A tyrosine at the very end of the chain was the most distinctive residue of this site, sitting just past a helix lined with methionine, leucine and isoleucine. The target was an ArsR family transcriptional regulator from Archaea, possibly just one domain of it.

Target sequence: MDPQVEELSNILNQLGLPKNVAKTLAYLRYHEDSLAVDIEFNAGLRQPEVSVAIQYLISKDWIKKKNIKKEGKGRPVRIYRLSKPFQEIIKDIEEEKKDSISKMEMLMENLKKFY

Starting binder: HEEEESEEERLRKLAAELMKMQDELNERIFNAAEQAASGKASSDEFQEIMQLFEQFTRLFHEFMEALRRRQ

Modelled complex:
């Protein structure tokens, strides 16, 4: 696995993303227009893990699927790519983490009354 | 190259430290709630939690800025 992908995957995982999601998103950050099998092979994930990660990422609007038809081939192939610049995805992740931090702060404010 | 590799290691270490601090905060806040409910609230313990939270928030901000610069 590409060291850049592995390092970003570890960072994303520690920011709260499930490991399969972190690996898939990190791979797509560096490899626009990827097939699911490319993600499976290069991220070291099995098909069900990639399928779950793709569904998660699509539900967040962080990646999208696209069908392309290559000349000379009968069926369209499905590719995945980022829905928006990766920095905007990082901003979304930051905002979700800020929501978690705000909940922690609210708990502390409620406890402050007793101390 | 060497500076870039060192910065990647620093970001990885910061991410791990943030995760550890968040886990510790969650645990300590839960314990503080139990102590308050049982009448065993300690002002020193709560002050430590507040200090850790401030450190966590500051470090999280620094980490996100560094991560954005790398992207």
């Amino acid at each position: 696995m590409d060291p850049q992908v592995e390092e970003l995957s570890n960072i994303l995982n520690q920011l709260g993303l499930p490991k399969n999601v972190a690996k898939t998103l990190a791979y797509l950050r560096y490899h626009e227009d990827s097939l699911a099998v490319d993600i499976e092979f290069n991220a070291g994930l099995r098909q069900p893990e990639v399928s779950v990660a793709i569904q998660y990422l699509i539900s967040k609007d962080w990646i999208k699927k696209k069908n392309i038809k290559k000349e000379g081939k009968g069926r369209p192939v499905r590719i995945y790519r980022l829905s928006k610049p990766f920095q905007e995805i990082i901003k979304d992740i930051e905002e979700e983490k800020k929501d978690s931090i705000s909940k922690m702060e609210m708990l502390m404010e409620n406890l402050k009354k007793f101390y | 190259h060497e500076e870039e590799e060192s910065e990647e290691e620093r970001l990885r270490k910061l991410a791990a430290e943030l995760m550890k601090m968040q886990d510790e905060l969650n645990e300590r806040i839960f314990n503080a709630a139990e102590q308050a409910a049982s009448g065993k609230a300690s002002s020193d313990e709560f002050q430590e939690i507040m200090q850790l939270f401030e450190q966590f928030t500051r470090l999280f901000h620094e980490f996100m800025e560094a991560l954005r610069r790398r992207q």

All structures and outcomes here were computer predictions, not laboratory measurements.

The binder laid two helices across the site. The region around their connecting loop met the target's Y115, their middles covered I101, M104 and M108, and the chain ends reached I11, R29 and E94. Each design was made from the best one so far, the template, and compared with it. Replacements always refer to the binder.

## Design 1: positions 16 and 42

A16→R in helix 1 came with S42→I in the loop. The old residues only grazed the target's Q14 and Y115, respectively. The calculation disfavored the pair. R16 formed a backbone hydrogen bond with Q14, and I42 packed against L111, F114 and Y115, but binder A32, A33 and A36 lost contacts there. The isoleucine may have displaced existing packing.

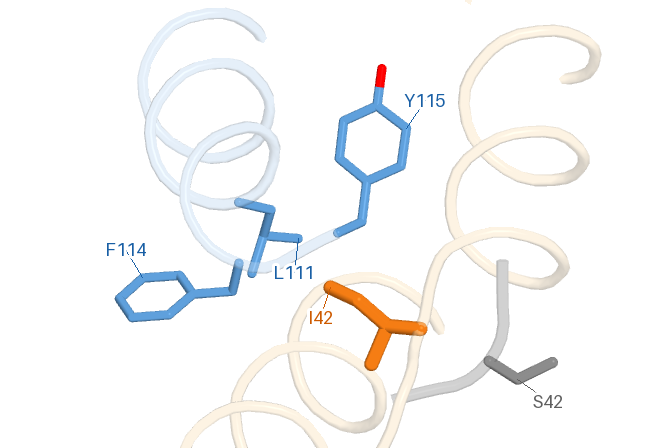
S42→I with target L111, F114 and Y115; close-ups show the old side chain in gray, the new one in orange and target residues in blue. Dashes in these pictures mark polar contacts in a single prediction; the description keeps to bonds found in a majority of the models.

## Design 2: positions 8, 25 and 32

E8→D, L25→F and A32→Q all fell in helix 1, where E8 skimmed the target's E7, L25 rested on M104 and A32 made a backbone hydrogen bond with Y115. The predicted effect was negative. D8 packed against E7, F25 added M108, and Q32 also hydrogen-bonded to Y115. Binder I29 left M104 and I49 left M108, so the ring possibly crowded its neighbors.

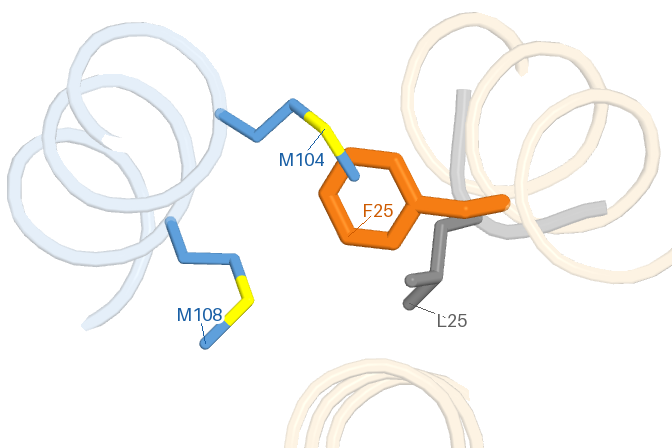
L25→F beside target M104 and M108.

## Design 3: positions 12, 46 and 60

This design combined R12→K, F46→Y and F60→I. R12 had touched the target's E7, F46 had nestled among M108, L111, K112 and Y115, and F60 had covered E94, K97 and I101. It was predicted to bind worse. Y46 hydrogen-bonded to the M108 backbone, but K12 lost E7 and I60 lost E94. Those losses may have outweighed the new bond.

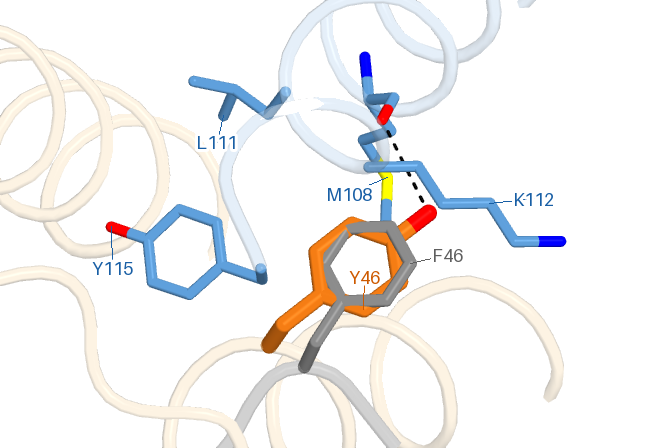
F46→Y among target M108, L111, K112 and Y115.

## Design 4: positions 46 and 53

F46→M and F53→Y changed helix 2 rings that shared the target's M108, with F53 also covering I101, M104 and E105. The calculation disfavored the combination. Y53 kept its partners and hydrogen-bonded to E105, while M46 held only L111 and Y115. Binder M50 picked up K112. Neither replacement could be blamed individually.

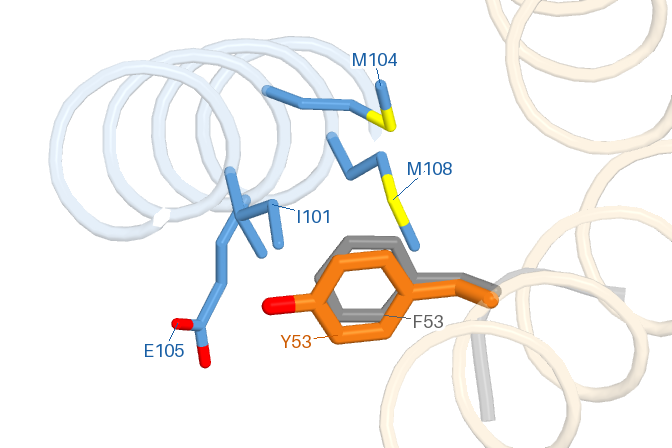
F53→Y against target I101, M104, E105 and M108.

## Design 5: positions 43 and 64

S43→A and M64→Q sat far apart on helix 2. S43 brushed the target's Y115, and M64 lay against E94. Predicted binding was much worse. A43 stayed peripheral, while Q64 made only glancing contact with E94 and K98. Binder F60 also lost E94, and Q71 lost its hydrogen bonding to R29. A polar amide probably suited this spot less than a greasy methionine.

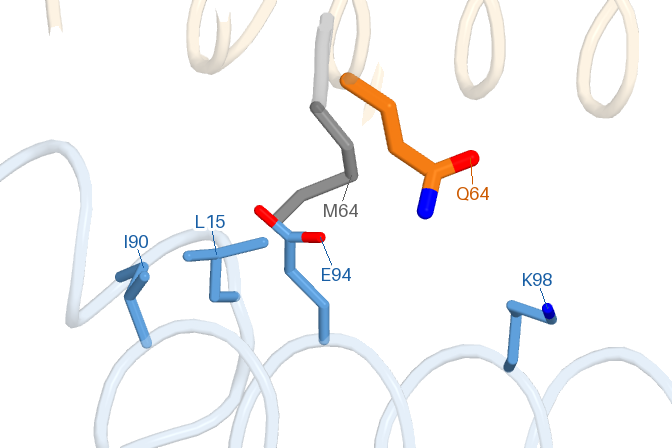
M64→Q near target L15, I90, E94 and K98.

## Design 6: positions 29 and 46

I29→V shrank a helix 1 residue that touched the target's M104 and M108, while F46→W enlarged the ring beside Y115. The calculation was essentially indifferent. V29 traded M104 for L107, and W46 kept all the phenylalanine's partners, although binder I49 and M50 came off M108. The size changes may have offset each other.

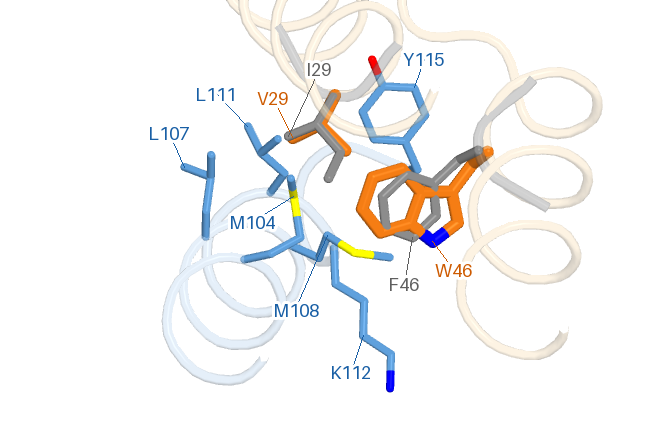
F46→W and I29→V with target M104, L107, M108, L111, K112 and Y115.

## Design 7: positions 29, 60 and 67

I29→L accompanied F60→Y and L67→I. I29 had rested on the target's M104 and M108, F60 on E94, K97 and I101, and L67 on I11 and I90. The predicted effect was strongly negative. L29 added L107, but Y60 lost E94, I67 lost I90, and binder Q71 lost its backbone hydrogen bond with R29. A loosened end of helix 2 seemed the likeliest cause.

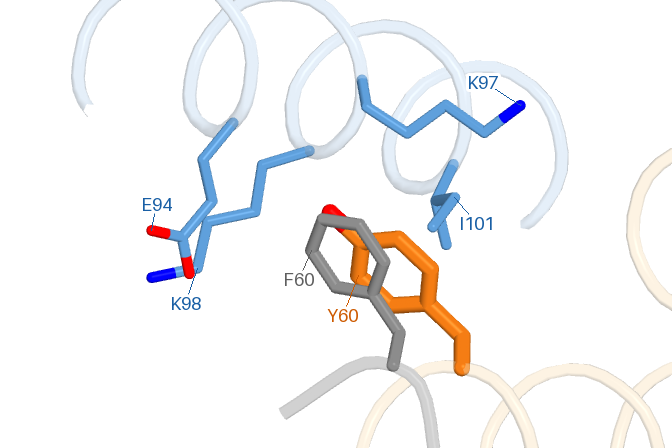
F60→Y alongside target E94, K97, K98 and I101.

## Design 8: positions 19, 53 and 71

The replacements were M19→A, F53→W and Q71→N. M19 had leaned on the target's Q14, F53 had covered the patch around M104, and the terminal Q71 had touched F86 and hydrogen-bonded to R29. The calculation disfavored this set. W53 retained its partners, but A19 hardly reached Q14, and N71 packed on F86 and I90 without bonding to R29. The shorter side chains plausibly lacked reach.

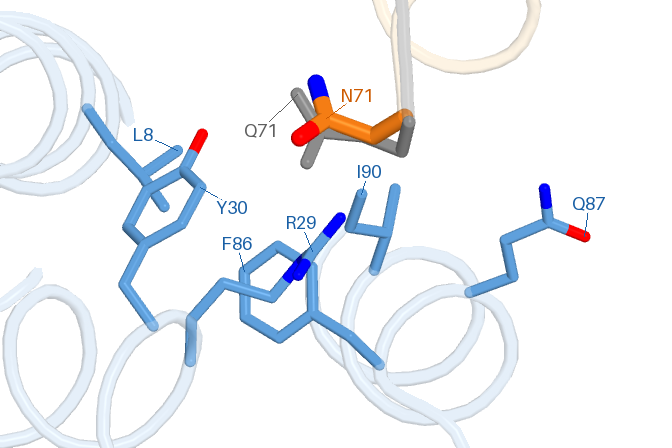
Q71→N near target L8, R29, Y30, F86, Q87 and I90.

## Design 9: positions 53 and 67

F53→Y altered the ring over the target's I101, M104, E105 and M108, and L67→F the leucine against I11 and I90. Predicted binding hardly changed. Y53 hydrogen-bonded to E105 but left M104. F67 extended to L8 and L15, while binder Q71 lost some hydrogen bonding to R29. Gains and losses apparently balanced.

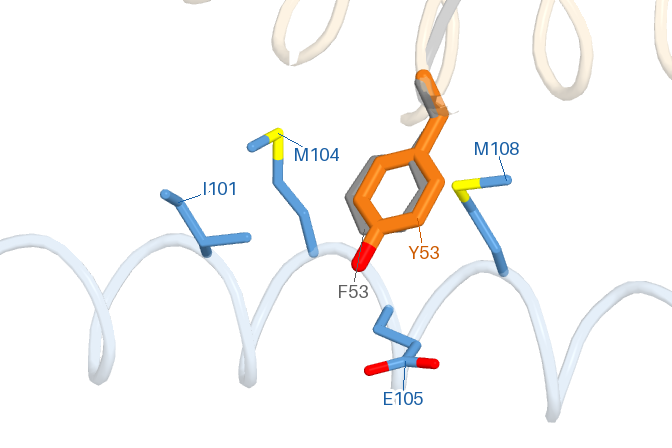
F53→Y over target I101, M104, E105 and M108.

## Design 10: positions 8, 46 and 68

E8→F, F46→L and R68→N came together. E8 had skimmed the target's E7, F46 had spanned M108 to Y115, and R68 had formed a salt bridge with E94. The result was predicted to bind worse. F8 packed on E7 and I11, L46 lost M108, and the short, neutral N68 could not keep the salt bridge. Losing that charge pair was a reasonable suspect.

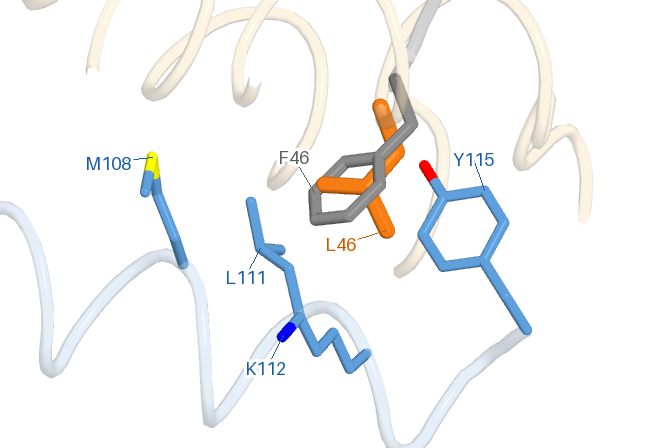
F46→L with target M108, L111, K112 and Y115.

## Design 11: positions 36 and 57

A36→V in helix 1 and T57→W in helix 2 both added bulk. A36 had fitted against the target's F114 and Y115, while T57 scarcely met I101. The predicted effect was negative. V36 kept its partners and W57 packed on K98 and I101. Nothing was visibly lost, so the contacts did not explain the result.

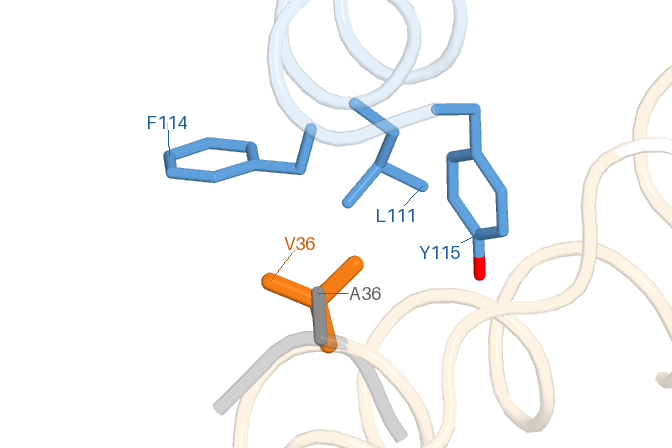
A36→V beside target L111, F114 and Y115.

## Design 12: positions 19 and 22

M19→K and Q22→F lay a turn apart in helix 1. M19 had rested on the target's Q14, and Q22 had hydrogen-bonded to K97. The calculation favored this design, which became the template. K19 still touched Q14, while F22 packed against K97 and M104. Covering a methionine and a lysine's hydrocarbon stem was probably worth more than an exposed hydrogen bond, though K19 may have contributed.

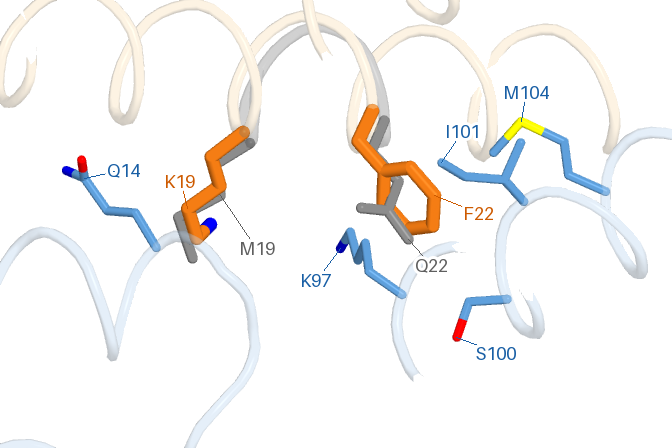
Q22→F and M19→K with target Q14, K97, S100, I101 and M104.

## Design 13: positions 29 and 36

I29→W and A36→T enlarged residues that faced the target's M104 and M108, and F114 and Y115, respectively. The calculation strongly disfavored them. W29 lay on L107, M108 and L111, and T36 hydrogen-bonded to Y115. However, binder A32 lost its backbone bond with Y115, A33 lost L111 and F46 lost M108. The bulk likely disturbed a close fit.

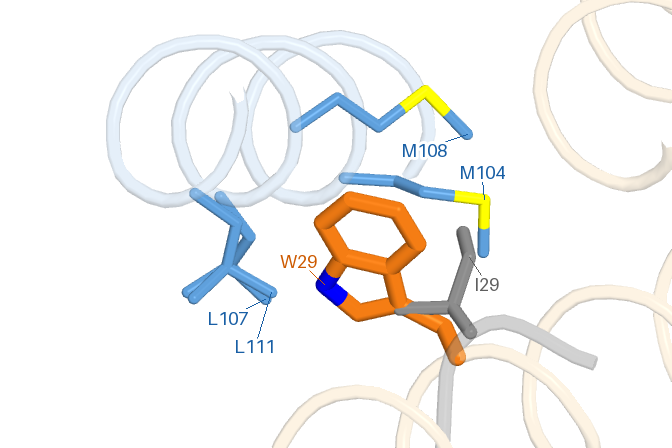
I29→W against target M104, L107, M108 and L111.

## Design 14: positions 32 and 53

A32→E changed an alanine that packed and hydrogen-bonded with the target's Y115, and F53→Y revisited the ring spanning I101 to M108. The predicted effect was neutral. E32 bonded to Y115 and reached L111, which binder A33 vacated. Y53 kept its packing, this time without a bond to E105. Contacts seemed mostly to have changed hands.

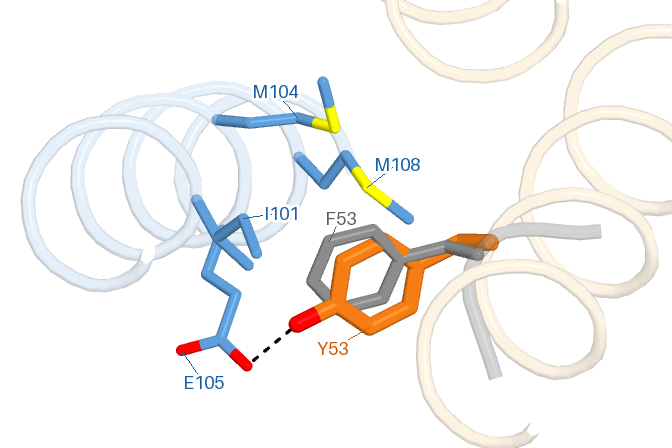
F53→Y facing target I101, M104, E105 and M108.

## Design 15: positions 19 and 56

K19→Y and F56→Y replaced residues touching the target's Q14 and I101, respectively. The design was predicted to bind about as well as the template. Each tyrosine kept the same partner and formed no hydrogen bond with the target, suggesting that the hydroxyls were tolerated but idle.

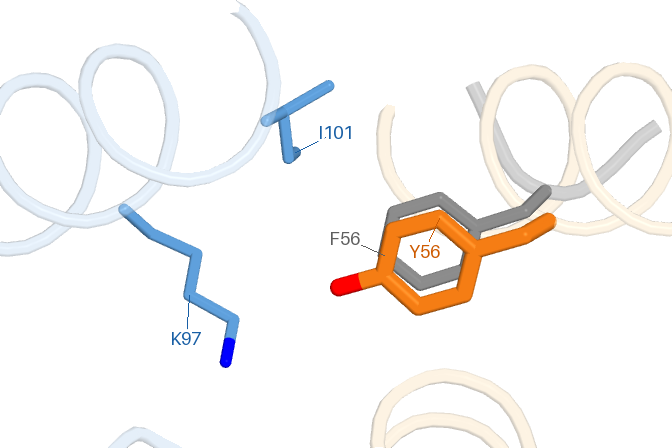
F56→Y near target K97 and I101.

## Design 16: positions 12, 15 and 46

R12→V, A15→S and F46→M were combined. In this template R12 formed a salt bridge with the target's E7, A15 touched I11 and Q14, and F46 spanned M108 to Y115. The predicted effect was positive, and this became the template. V12 gave up the salt bridge but packed on E7 and I11, binder F63 also reached I11, and S15 kept its partners. M46 lost M108 while retaining L111, K112 and Y115.

Better burial of I11 was a plausible reason. F46→M had also appeared in the disfavored design 4, so its own contribution remained unclear.

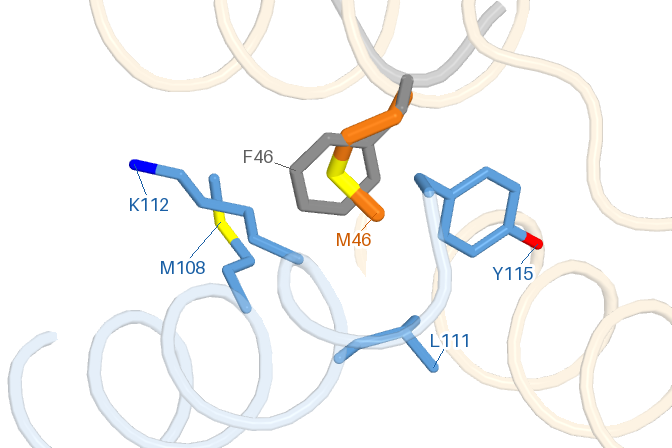
F46→M among target M108, L111, K112 and Y115.

## Design 17: positions 46, 60 and 63

M46→W, F60→L and F63→Y ran along helix 2. M46 had touched the target's L111, K112 and Y115, F60 had covered E94, K97 and I101, and F63 had met I11 and L15. Predicted binding was far worse. No reliable bound arrangement emerged, leaving no contacts to interpret. Design 6 had tolerated W46, which cast more suspicion on the other replacements.

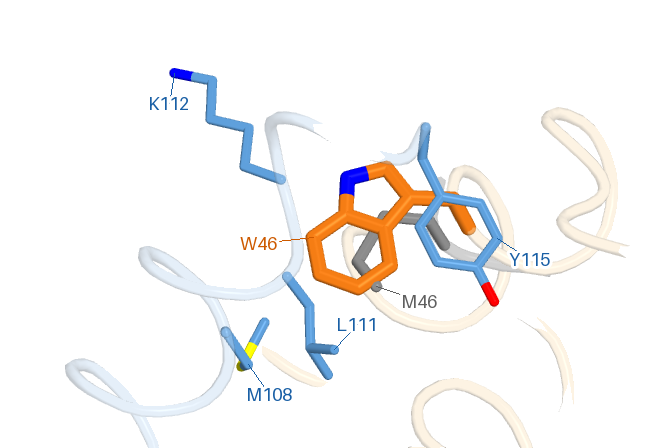
M46→W with target M108, L111, K112 and Y115.

## Design 18: positions 9 and 12

E9→R and V12→E changed charges early in helix 1, where E9 grazed the target's E7 and V12 packed on E7 and I11. The calculation had no real preference. R9 remained marginal. E12 kept the packing and hydrogen-bonded to N10, perhaps compensating for its negative charge next to E7.

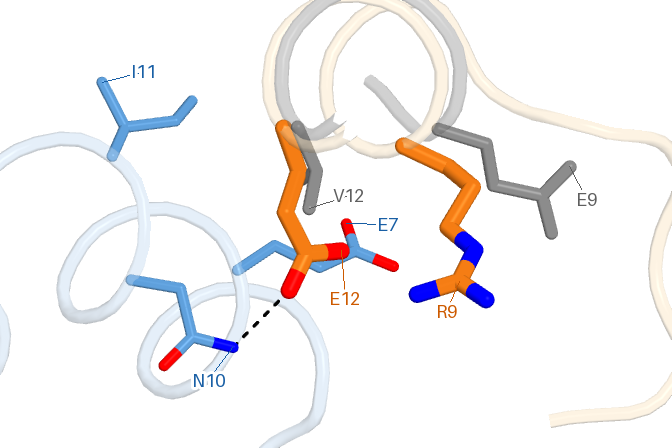
V12→E and E9→R near target E7, N10 and I11.

## Design 19: positions 42, 43 and 67

S42→T and S43→K changed serines at the fringe of the target's Y115, and L67→F again replaced the leucine on I11 and I90. The predicted effect was negligible. T42 and K43 stayed at the fringe. As in design 9, F67 added L8 and L15 while binder Q71 lost some bonding to R29, apparently an even trade.

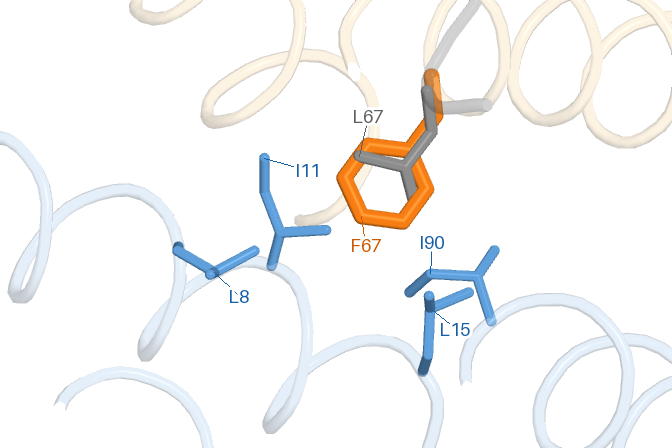
L67→F among target L8, I11, L15 and I90.

## What the predictions favored

Design 16 was the best overall and was predicted to bind far better than the start, with a confidently modelled interface. It carried R12→V, A15→S, M19→K, Q22→F and F46→M.

Final binder: HEEEESEEERLVKLSAELKKMFDELNERIFNAAEQAASGKASSDEMQEIMQLFEQFTRLFHEFMEALRRRQ

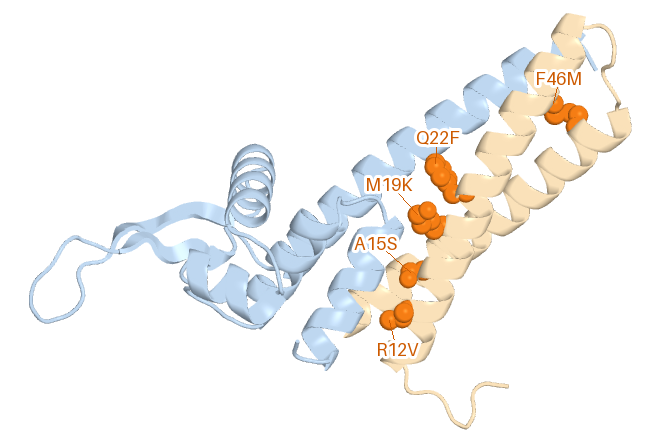
The final complex, with the target in pale blue, the binder in pale orange and side chains that differ from the start as orange spheres.

No replacement was tested alone, so these preferences were inferences. The predictions favored a continuous nonpolar face over the target's I101, M104 and M108, supplied by binder F22, L25, I29, I49, M50, F53 and F56. Near the target's Y115, they favored a small alanine at binder position 36 and a sizable hydrophobic residue at 46. Tyrosine was tolerated at 53 and 56.

At the other end, they favored packing on the target's I11, from binder position 12, F63 and leucine or phenylalanine at 67. They also favored keeping binder F60, M64 and R68 around the target's E94, and Q71 within reach of R29. Every design that replaced one of those residues was predicted to bind worse.

The changes to avoid were tryptophan at 29, branched side chains at 36, a polar residue at 64 and shorter ones at 68 and 71. Extra contacts or hydrogen bonds brought no predicted gain when they came at the expense of neighboring packing.